# Side-chain chemistry at a nanobody interface with an actinomycete Rieske subunit

A protein surface made mostly of loops, with charged groups scattered among small apolar ones, poses an awkward problem: a binder must displace water while compensating the polar atoms it buries. The site considered here is such a surface, on the Rieske iron-sulfur subunit of the cytochrome bc1 complex from Actinomycetes. The binder is a nanobody (VHH).

Target sequence: MTHRSTRRTVILATGASALLAGCSTYDSGSGSSDASPKASSGQQLTTTGAVPVGGGTVFKDQKVVVTQPAKGDFKAFSAVCTHQGCLVDKVANGTIDCPCHGSRFSVEDGAVKAGPATRPLPAEKITVEGNSIRLA

Starting nanobody: QVQLQESGGGLVQPGGSLRLSCAASGFTISDYDAYWVRQAPEKGLEWVSTIDKGDGTTYYKDSVKGRFTVSRDNAKNTLYLQMNSLKPEDAAQYYCARYDEKKRGSYYRGQGTQVTVSS

Backbone model:
């Protein structure tokens, strides 16, 4: 009986969850904000000069996109589109673009700008040392 | 506290028009990317349109480009979806949505509003 009387508030929370009832267990290693213990596994991915300010660069072999939304501010995301697993192929005009069905994601936080994807790109950890950017 | 309430759905003939509304409370609509999504029976959620936070750049699913227009009225804190030249494949429950900034990958959305296109 009590379940029904709170349905309005619960529905809002449930509705938000329904849009994102994706498998959070598929978040493959993006859960830690700490720098990982340095197993020295990270090869240099790129240099800071190779990532346009306001833009980004896609690394298809590593399935990572590195962005620089503001000068000196580097971020990285999975390059695997959350719609159906195509690789994103370019960064332009503030978005990371998937060629398969037209999804676009924010260079700032990987959030969806245009579908059909409905979930953000998972974050990837990187380390910036001097002019070197490495996967952590 | 964050709430979204969709309205304006109904029954329309093919080629007809509807305007959906999404009243927002507990936040300022222009501070967040806002989305229209839809769900037809036995199908998953389908993205329809986005209006970007701040400057209001708009994005559309290809099959609705030229027929649907997303907009917002900041004074009323309300998101709109103008739907013209409606087709049977547009029939669905329509929701407006906003990312939950505290829980990456989660959305707030309303209860939805039903759009039915009679044959």
């Amino acid at each position: 009986m009590t379940h029904r009387s709170t349905r309005r508030t619960v529905i809002l929370a449930t509705g938000a969850s329904a849009l994102l009832a994706g498998c959070s267990t598929y978040d493959s290693g993006s859960g830690s904000s700490d720098a990982s213990p340095k197993a020295s596994s990270g090869q240099q991915l790129t240099t800071t000069g190779a990532v346009p300010v306001g833009g980004g660069t896609v690394f298809k072999d590593q399935k990572v996109v590195v962005t620089q939304p503001a000068k000196g501010d580097f971020k990285a995301f999975s390059a695997v589109c959350t719609h159906q697993g195509c690789l994103v192929d370019k960064v332009a005009n503030g978005t990371i673009d998937c060629p398969c069905h037209g999804s676009r994601f924010s260079v700032e936080d990987g959030a969806v700008k245009a579908g059909p994807a409905t979930r953000p790109l998972p974050a990837e950890k990187i380390t910036v040392e001097g002019n070197s950017i490495r996967l952590a | 506290q964050v709430q979204l309430q969709e309205s304006g759905g109904g029954l329309v003939q093919p080629g007809g028009s509807l305007r959906l509304s999404c009243a927002a409370s507990g936040f300022t609509i222009s501070d967040y990317d806002a989305y229209w999504v839809r769900q037809a029976p036995e199908k998953g959620l389908e993205w329809v349109s986005t209006i970007d936070k701040g400057d209001g750049t708009t994005y559309y699913k290809d099959s609705v480009k030229g027929r649907f227009t997303v907009s917002r009225d900041n004074a009323k804190n309300t998101l709109y979806l103008q739907m013209n030249s409606l087709k049977p494949e547009d029939a669905a429950q329509y929701y407006c949505a906003r990312y939950d900034e505290k829980k990456r990958g989660s959305y707030y959305r309303g209860q939805g509003t039903q759009v039915t296109v009679s044959s």

All structures and binding effects below are computed predictions, not experimental observations. Numbering runs sequentially along each chain, and each round is compared with the baseline, the best design up to that point.

Initially, binder Asp33 and Asp52 form salt bridges with target Lys113. The binder's Tyr35, Thr50, Arg104 and Tyr107 hydrogen-bond to the target backbone, while its Trp47, Tyr59 and Tyr99 supply aromatic packing.

## 1. D33N+D52L+S106D+Y107L

This round replaces both aspartates paired with target Lys113, in CDR1 and CDR2. In CDR3 it changes Ser106, which has no stable contact, and Tyr107, which engages target Thr118. With these edits, the binder is predicted to hold the target less firmly. No reliable pose emerges, and although the lost salt bridges are a plausible cause, the four effects cannot be separated.

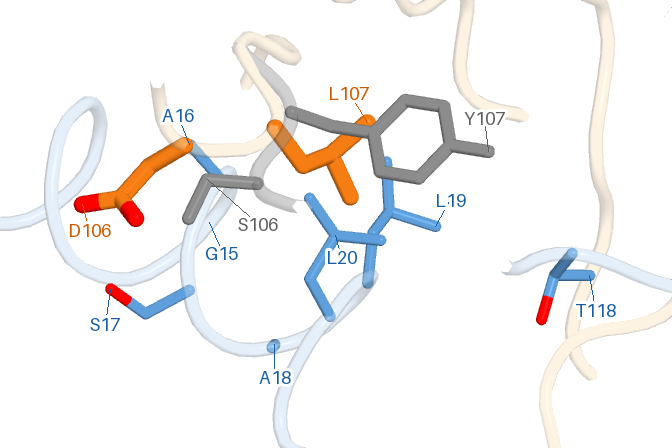
Y107L and S106D are overlaid on the baseline pose near target Thr118 and Gly15 to Leu20, with old side chains gray, new ones orange and target residues blue. Only one of the repeated predictions is pictured each time, with dashes for its possible hydrogen bonds; the text counts only contacts that most of the models share.

## 2. D52L

Here only CDR2 Asp52, a partner of target Lys113, changes. The model indicates that D52L weakens the interface, and it cannot place the variant with confidence. Leucine is similar in size but uncharged, so the lysine probably loses a useful counter-charge.

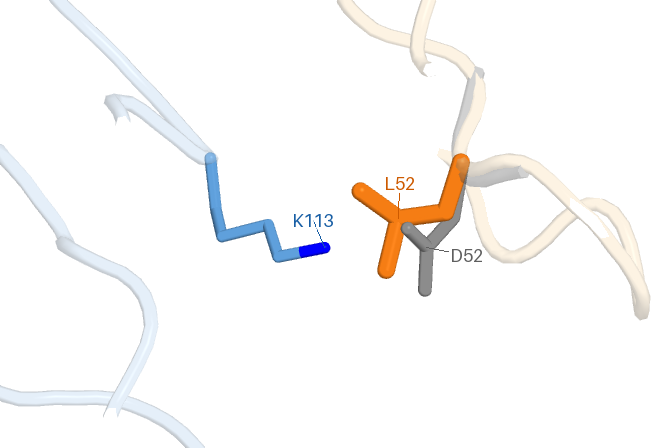
D52L is shown beside target Lys113 in the baseline pose.

## 3. G105K

Gly105 in CDR3, which only grazes target Pro120, becomes lysine. Modelled in complex with the target, the variant is seemingly a stronger binder and becomes the baseline. The pose shifts, the backbone of Lys105 hydrogen-bonds to target Arg119, and binder Tyr99 leaves target Val112. Because the new bond uses the main chain, the gain may reflect loop conformation more than charge.

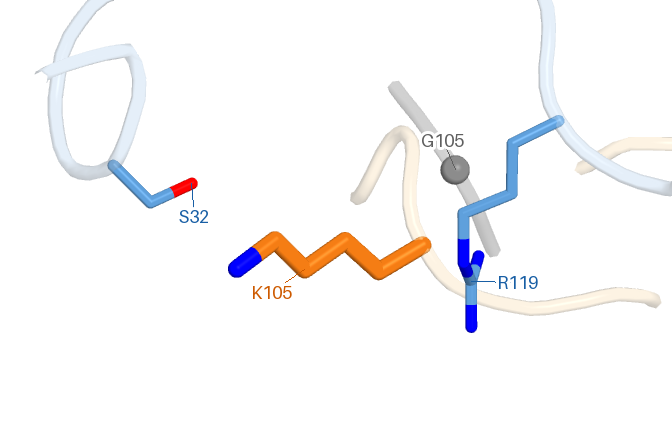
G105K is shown in the variant's pose with target Ser32 and Arg119.

## 4. R104K

Binder Arg104 in CDR3, which has no persistent contact in the current baseline, becomes lysine. With R104K, the binder is expected to hold the target about as firmly, and the edit is not retained. The pose moves, but lysine also finds no lasting partner, consistent with an exchange between two unengaged cations.

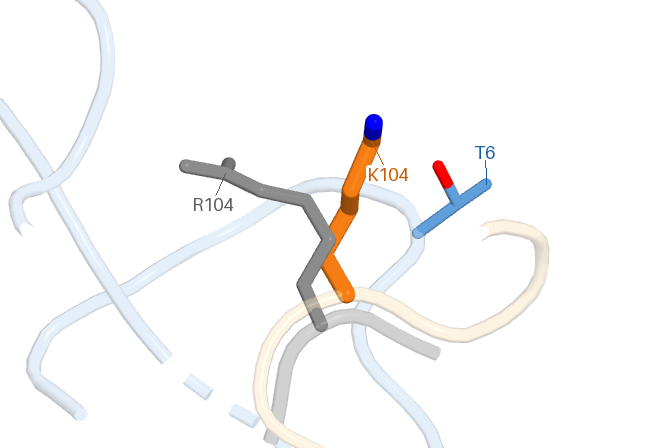
R104K is shown in the variant's pose with target Thr6.

## 5. Y107G

Tyr107 in CDR3 rests against target Thr118 and hydrogen-bonds to its backbone. According to the model, substituting glycine greatly weakens the interface. There is no dependable pose to inspect, but deleting the side chain presumably sacrifices packing and may loosen the loop.

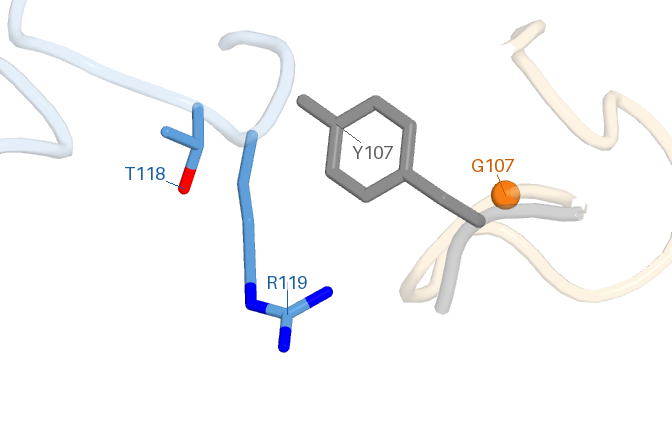
Y107G is overlaid on the baseline pose beside target Thr118 and Arg119.

## 6. Y107E

The same tyrosine, lying against target Thr118, now becomes glutamate. In the modelled complex, this variant appears a much weaker binder, and its placement is uncertain. Taken with glycine, the result suggests that a flexible polar side chain cannot stand in for the aromatic ring.

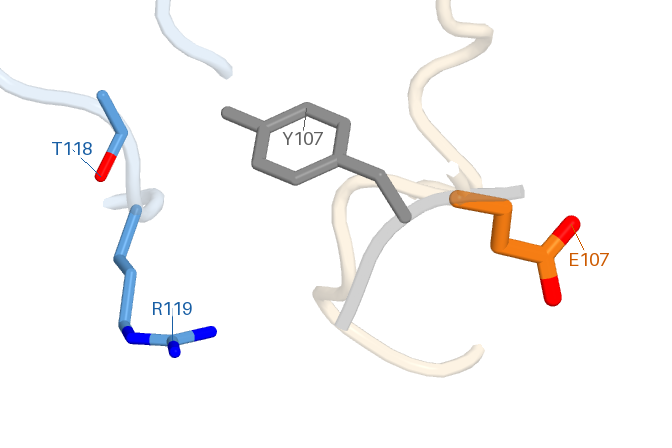
Y107E is overlaid on the baseline pose beside target Thr118 and Arg119.

## 7. D33P+D52L+D100E+Y107L

These edits alter both partners of target Lys113, the tyrosine on target Thr118, and CDR3 Asp100, which makes no regular contact. With all four, the predicted hold is far less firm, and no convincing pose results. D52L is already unfavorable alone and proline may distort CDR1, but the share of each edit is unknown.

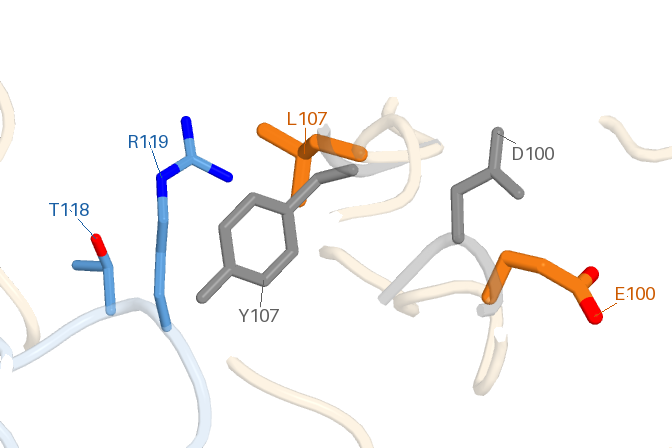
Y107L and D100E are shown in the baseline pose with target Thr118 and Arg119.

## 8. D33E+D52N+Y99F+R104E

Of the aspartates at target Lys113, one is lengthened and the other neutralized. In CDR3, Tyr99, which lies on target Pro120, loses its hydroxyl, and the unengaged Arg104 reverses charge. The model reports a greatly weakened interface, with no trustworthy geometry. Pairing with the lysine may be sensitive to reach and charge, though the other edits could also contribute.

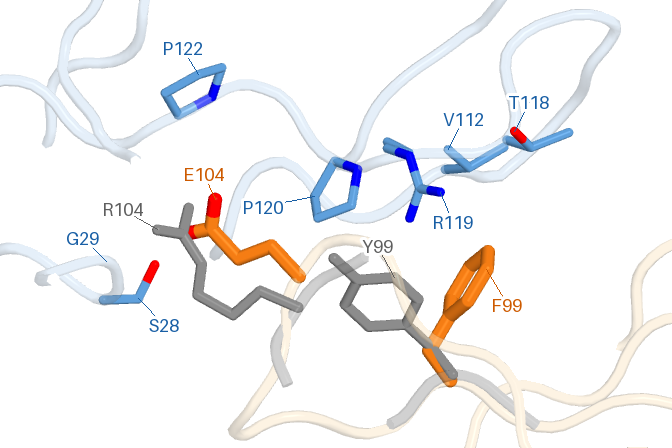
R104E and Y99F are shown in the baseline pose with target residues including Val112, Arg119, Pro120 and Pro122.

## 9. D52L+K105G+S106I+Y107Q

Binder Asp52, paired with target Lys113, changes along with three CDR3 residues: Lys105 bonds to target Arg119, Ser106 brushes it, and Tyr107 engages target Thr118. As modelled, the variant seems a far weaker binder. Its contacts cannot be assigned, but the earlier single edits make positions 52 and 107 likely contributors.

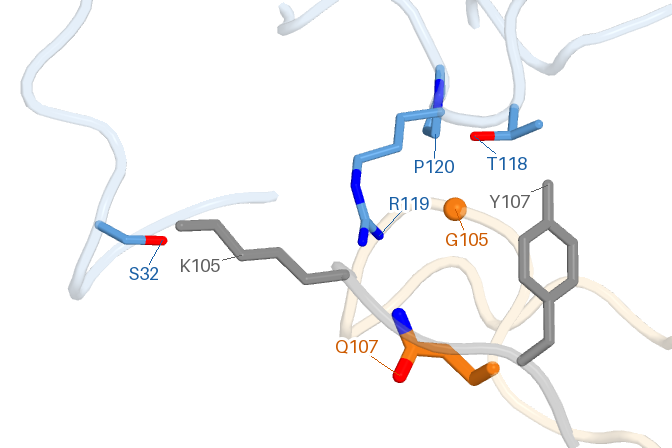
K105G and Y107Q are shown in the baseline pose with target Ser32, Thr118, Arg119 and Pro120.

## 10. Y59Q

Tyr59 in CDR2 lies against the target's Arg104, Lys113 and Ala114. With glutamine here, the binder is predicted to hold on much less firmly, so the G105K design remains the baseline. No well-defined pose is obtained. Glutamine probably lacks the broad face needed to cover the alanine and the aliphatic stems of the basic residues.

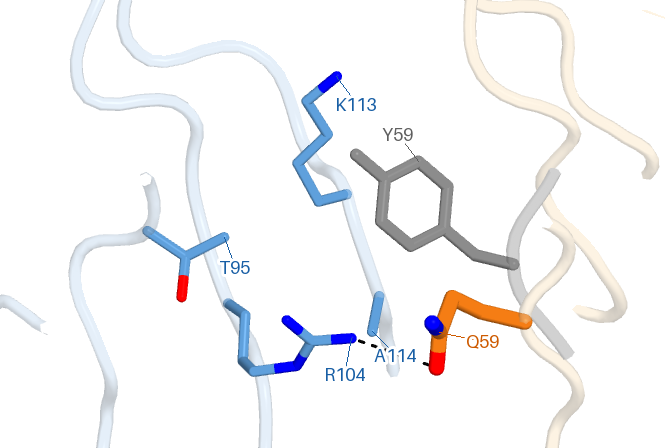
Y59Q is shown with target Thr95, Arg104, Lys113 and Ala114.

## 11. S106N

Binder Ser106, in marginal contact with target Arg119, becomes asparagine. The model indicates that S106N strengthens the interface, and the edit is carried forward. Asn106 has no stable contact itself, but the pose shifts and binder Arg104 regains a hydrogen bond to the backbone of target Asp109. The benefit may therefore be indirect, through the arrangement of CDR3.

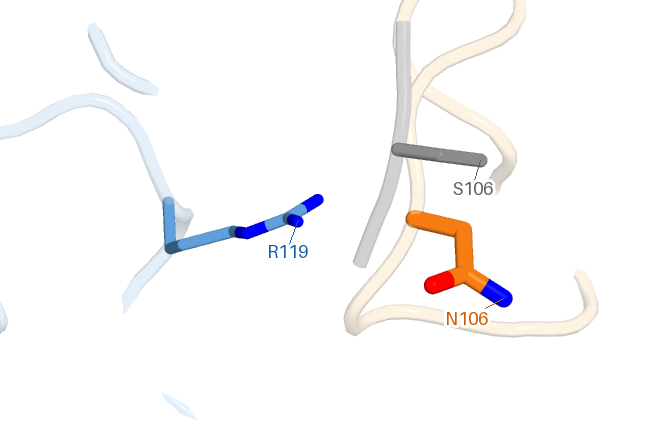
S106N is shown with target Arg119.

## 12. D33Y+Y99W+K105G+N106M

Binder Asp33 pairs with target Lys113 but also sits near the like-charged target Asp109. In CDR3, Tyr99 rests on target Pro120, Lys105 now only skims target Arg119, and Asn106 is unengaged. Modelled with the target, this variant is seemingly a stronger binder, and all four edits enter the baseline.

Tyr33 hydrogen-bonds to target Ser106 and Asp109 and packs against target Asp109, Ala111 and Lys113. Trp99 covers target Ala111 and Pro120, Met106 reaches target Val112 and Thr118, and Gly105 has no lasting contact. Binder Lys53 switches its salt bridge from target Asp109 to Glu108, while binder Tyr35 loses its packing against target Val112 and binder Tyr107 its hydrogen bond. Relieved repulsion and added apolar contact plausibly outweigh these losses, although this round isolates no single edit.

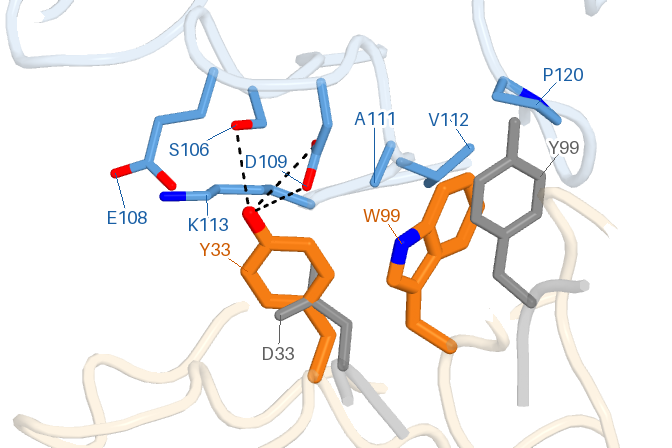
D33Y and Y99W are shown with target residues including Ser106, Asp109, Ala111, Lys113 and Pro120.

## 13. M106S

Binder Met106, which spans target Val112 and Thr118, returns to serine. With M106S, the computed hold is far less firm. Serine makes no consistent contact and the pose shifts, bringing binder Trp99 onto target Thr118 and Arg119 and pairing binder Lys53 with target Asp109. These gains apparently cannot replace methionine's apolar packing in this background.

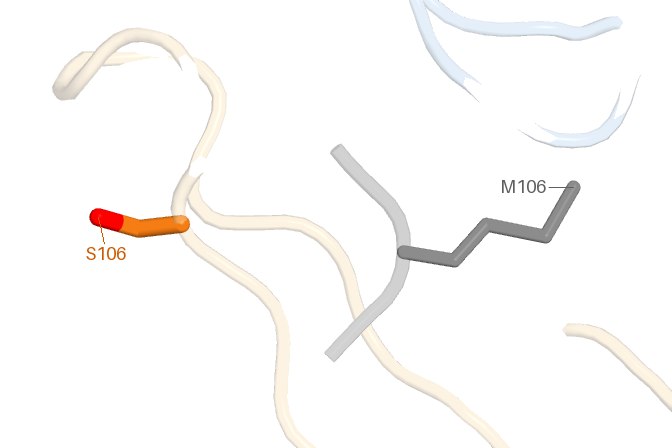
M106S is shown in the variant's pose, with no target residue near enough to draw.

## 14. Y33S

Tyr33 in CDR1, which contacts target Ser106, Asp109, Ala111 and Lys113, becomes serine. The model finds that this greatly weakens the interface. Ser33 keeps only the hydrogen bond to Asp109. In the shifted pose, binder Tyr35, Leu45 and Trp47 gain packing, but binder Thr50 and Lys53 lose their links to target Lys113 and Glu108, respectively. A hydroxyl alone seems insufficient without the ring's reach and surface.

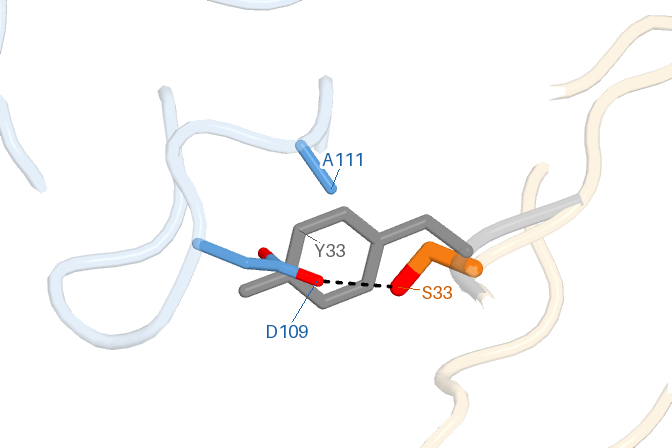
Y33S is shown in the variant's pose with target Asp109 and Ala111.

## 15. R104F

Binder Arg104, now hydrogen-bonded to the backbone of target Asp109 and Leu121, becomes phenylalanine. The modelled variant appears a much weaker binder and is not kept. As the pose shifts, Phe104 settles against target Pro122 and binder Tyr35 against target Val112. A phenyl ring cannot donate arginine's hydrogen bonds, which probably explains the loss. The earlier tolerance of lysine involves a baseline without those bonds.

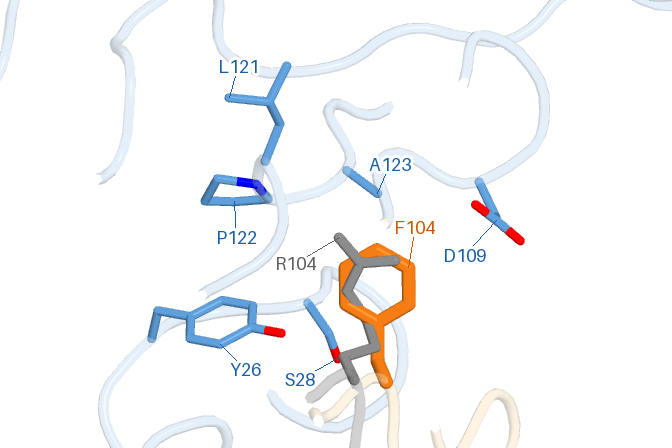
R104F is shown in the variant's pose with target residues including Asp109, Leu121, Pro122 and Ala123.

## What the predictions favor

The best design is that of round 12, which differs from the start by D33Y+Y99W+S106M. It is predicted to bind far better than the starting nanobody, with moderate confidence in the modelled interface.

Final sequence: QVQLQESGGGLVQPGGSLRLSCAASGFTISDYYAYWVRQAPEKGLEWVSTIDKGDGTTYYKDSVKGRFTVSRDNAKNTLYLQMNSLKPEDAAQYYCARWDEKKRGMYYRGQGTQVTVSS

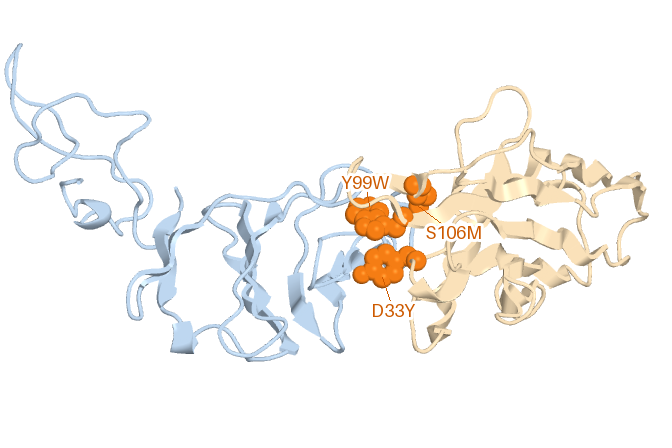
The final complex is shown with the target pale blue, the binder pale orange and the side chains that differ from the start as orange spheres.

The predictions favor a binder that surrounds target Lys113 with a carboxylate at position 52 and tyrosines at 33 and 59. In CDR3 they favor a long apolar side chain at 106, against target Val112 and Thr118, and a hydrogen-bond donor such as arginine at 104. The binder's Tyr35, Trp47, Thr50, Lys53 and Trp99 also make contacts, though none is tested alone. Its Tyr107 seems worth keeping, on evidence that predates the loss of its hydrogen bond.

The models disfavor leucine at 52, serine in place of Tyr33 or Met106, nonaromatic replacements at 59 or 107, and phenylalanine at 104. Acidic groups near target Asp109 may also be a liability, and binder Glu101 remains an untested example.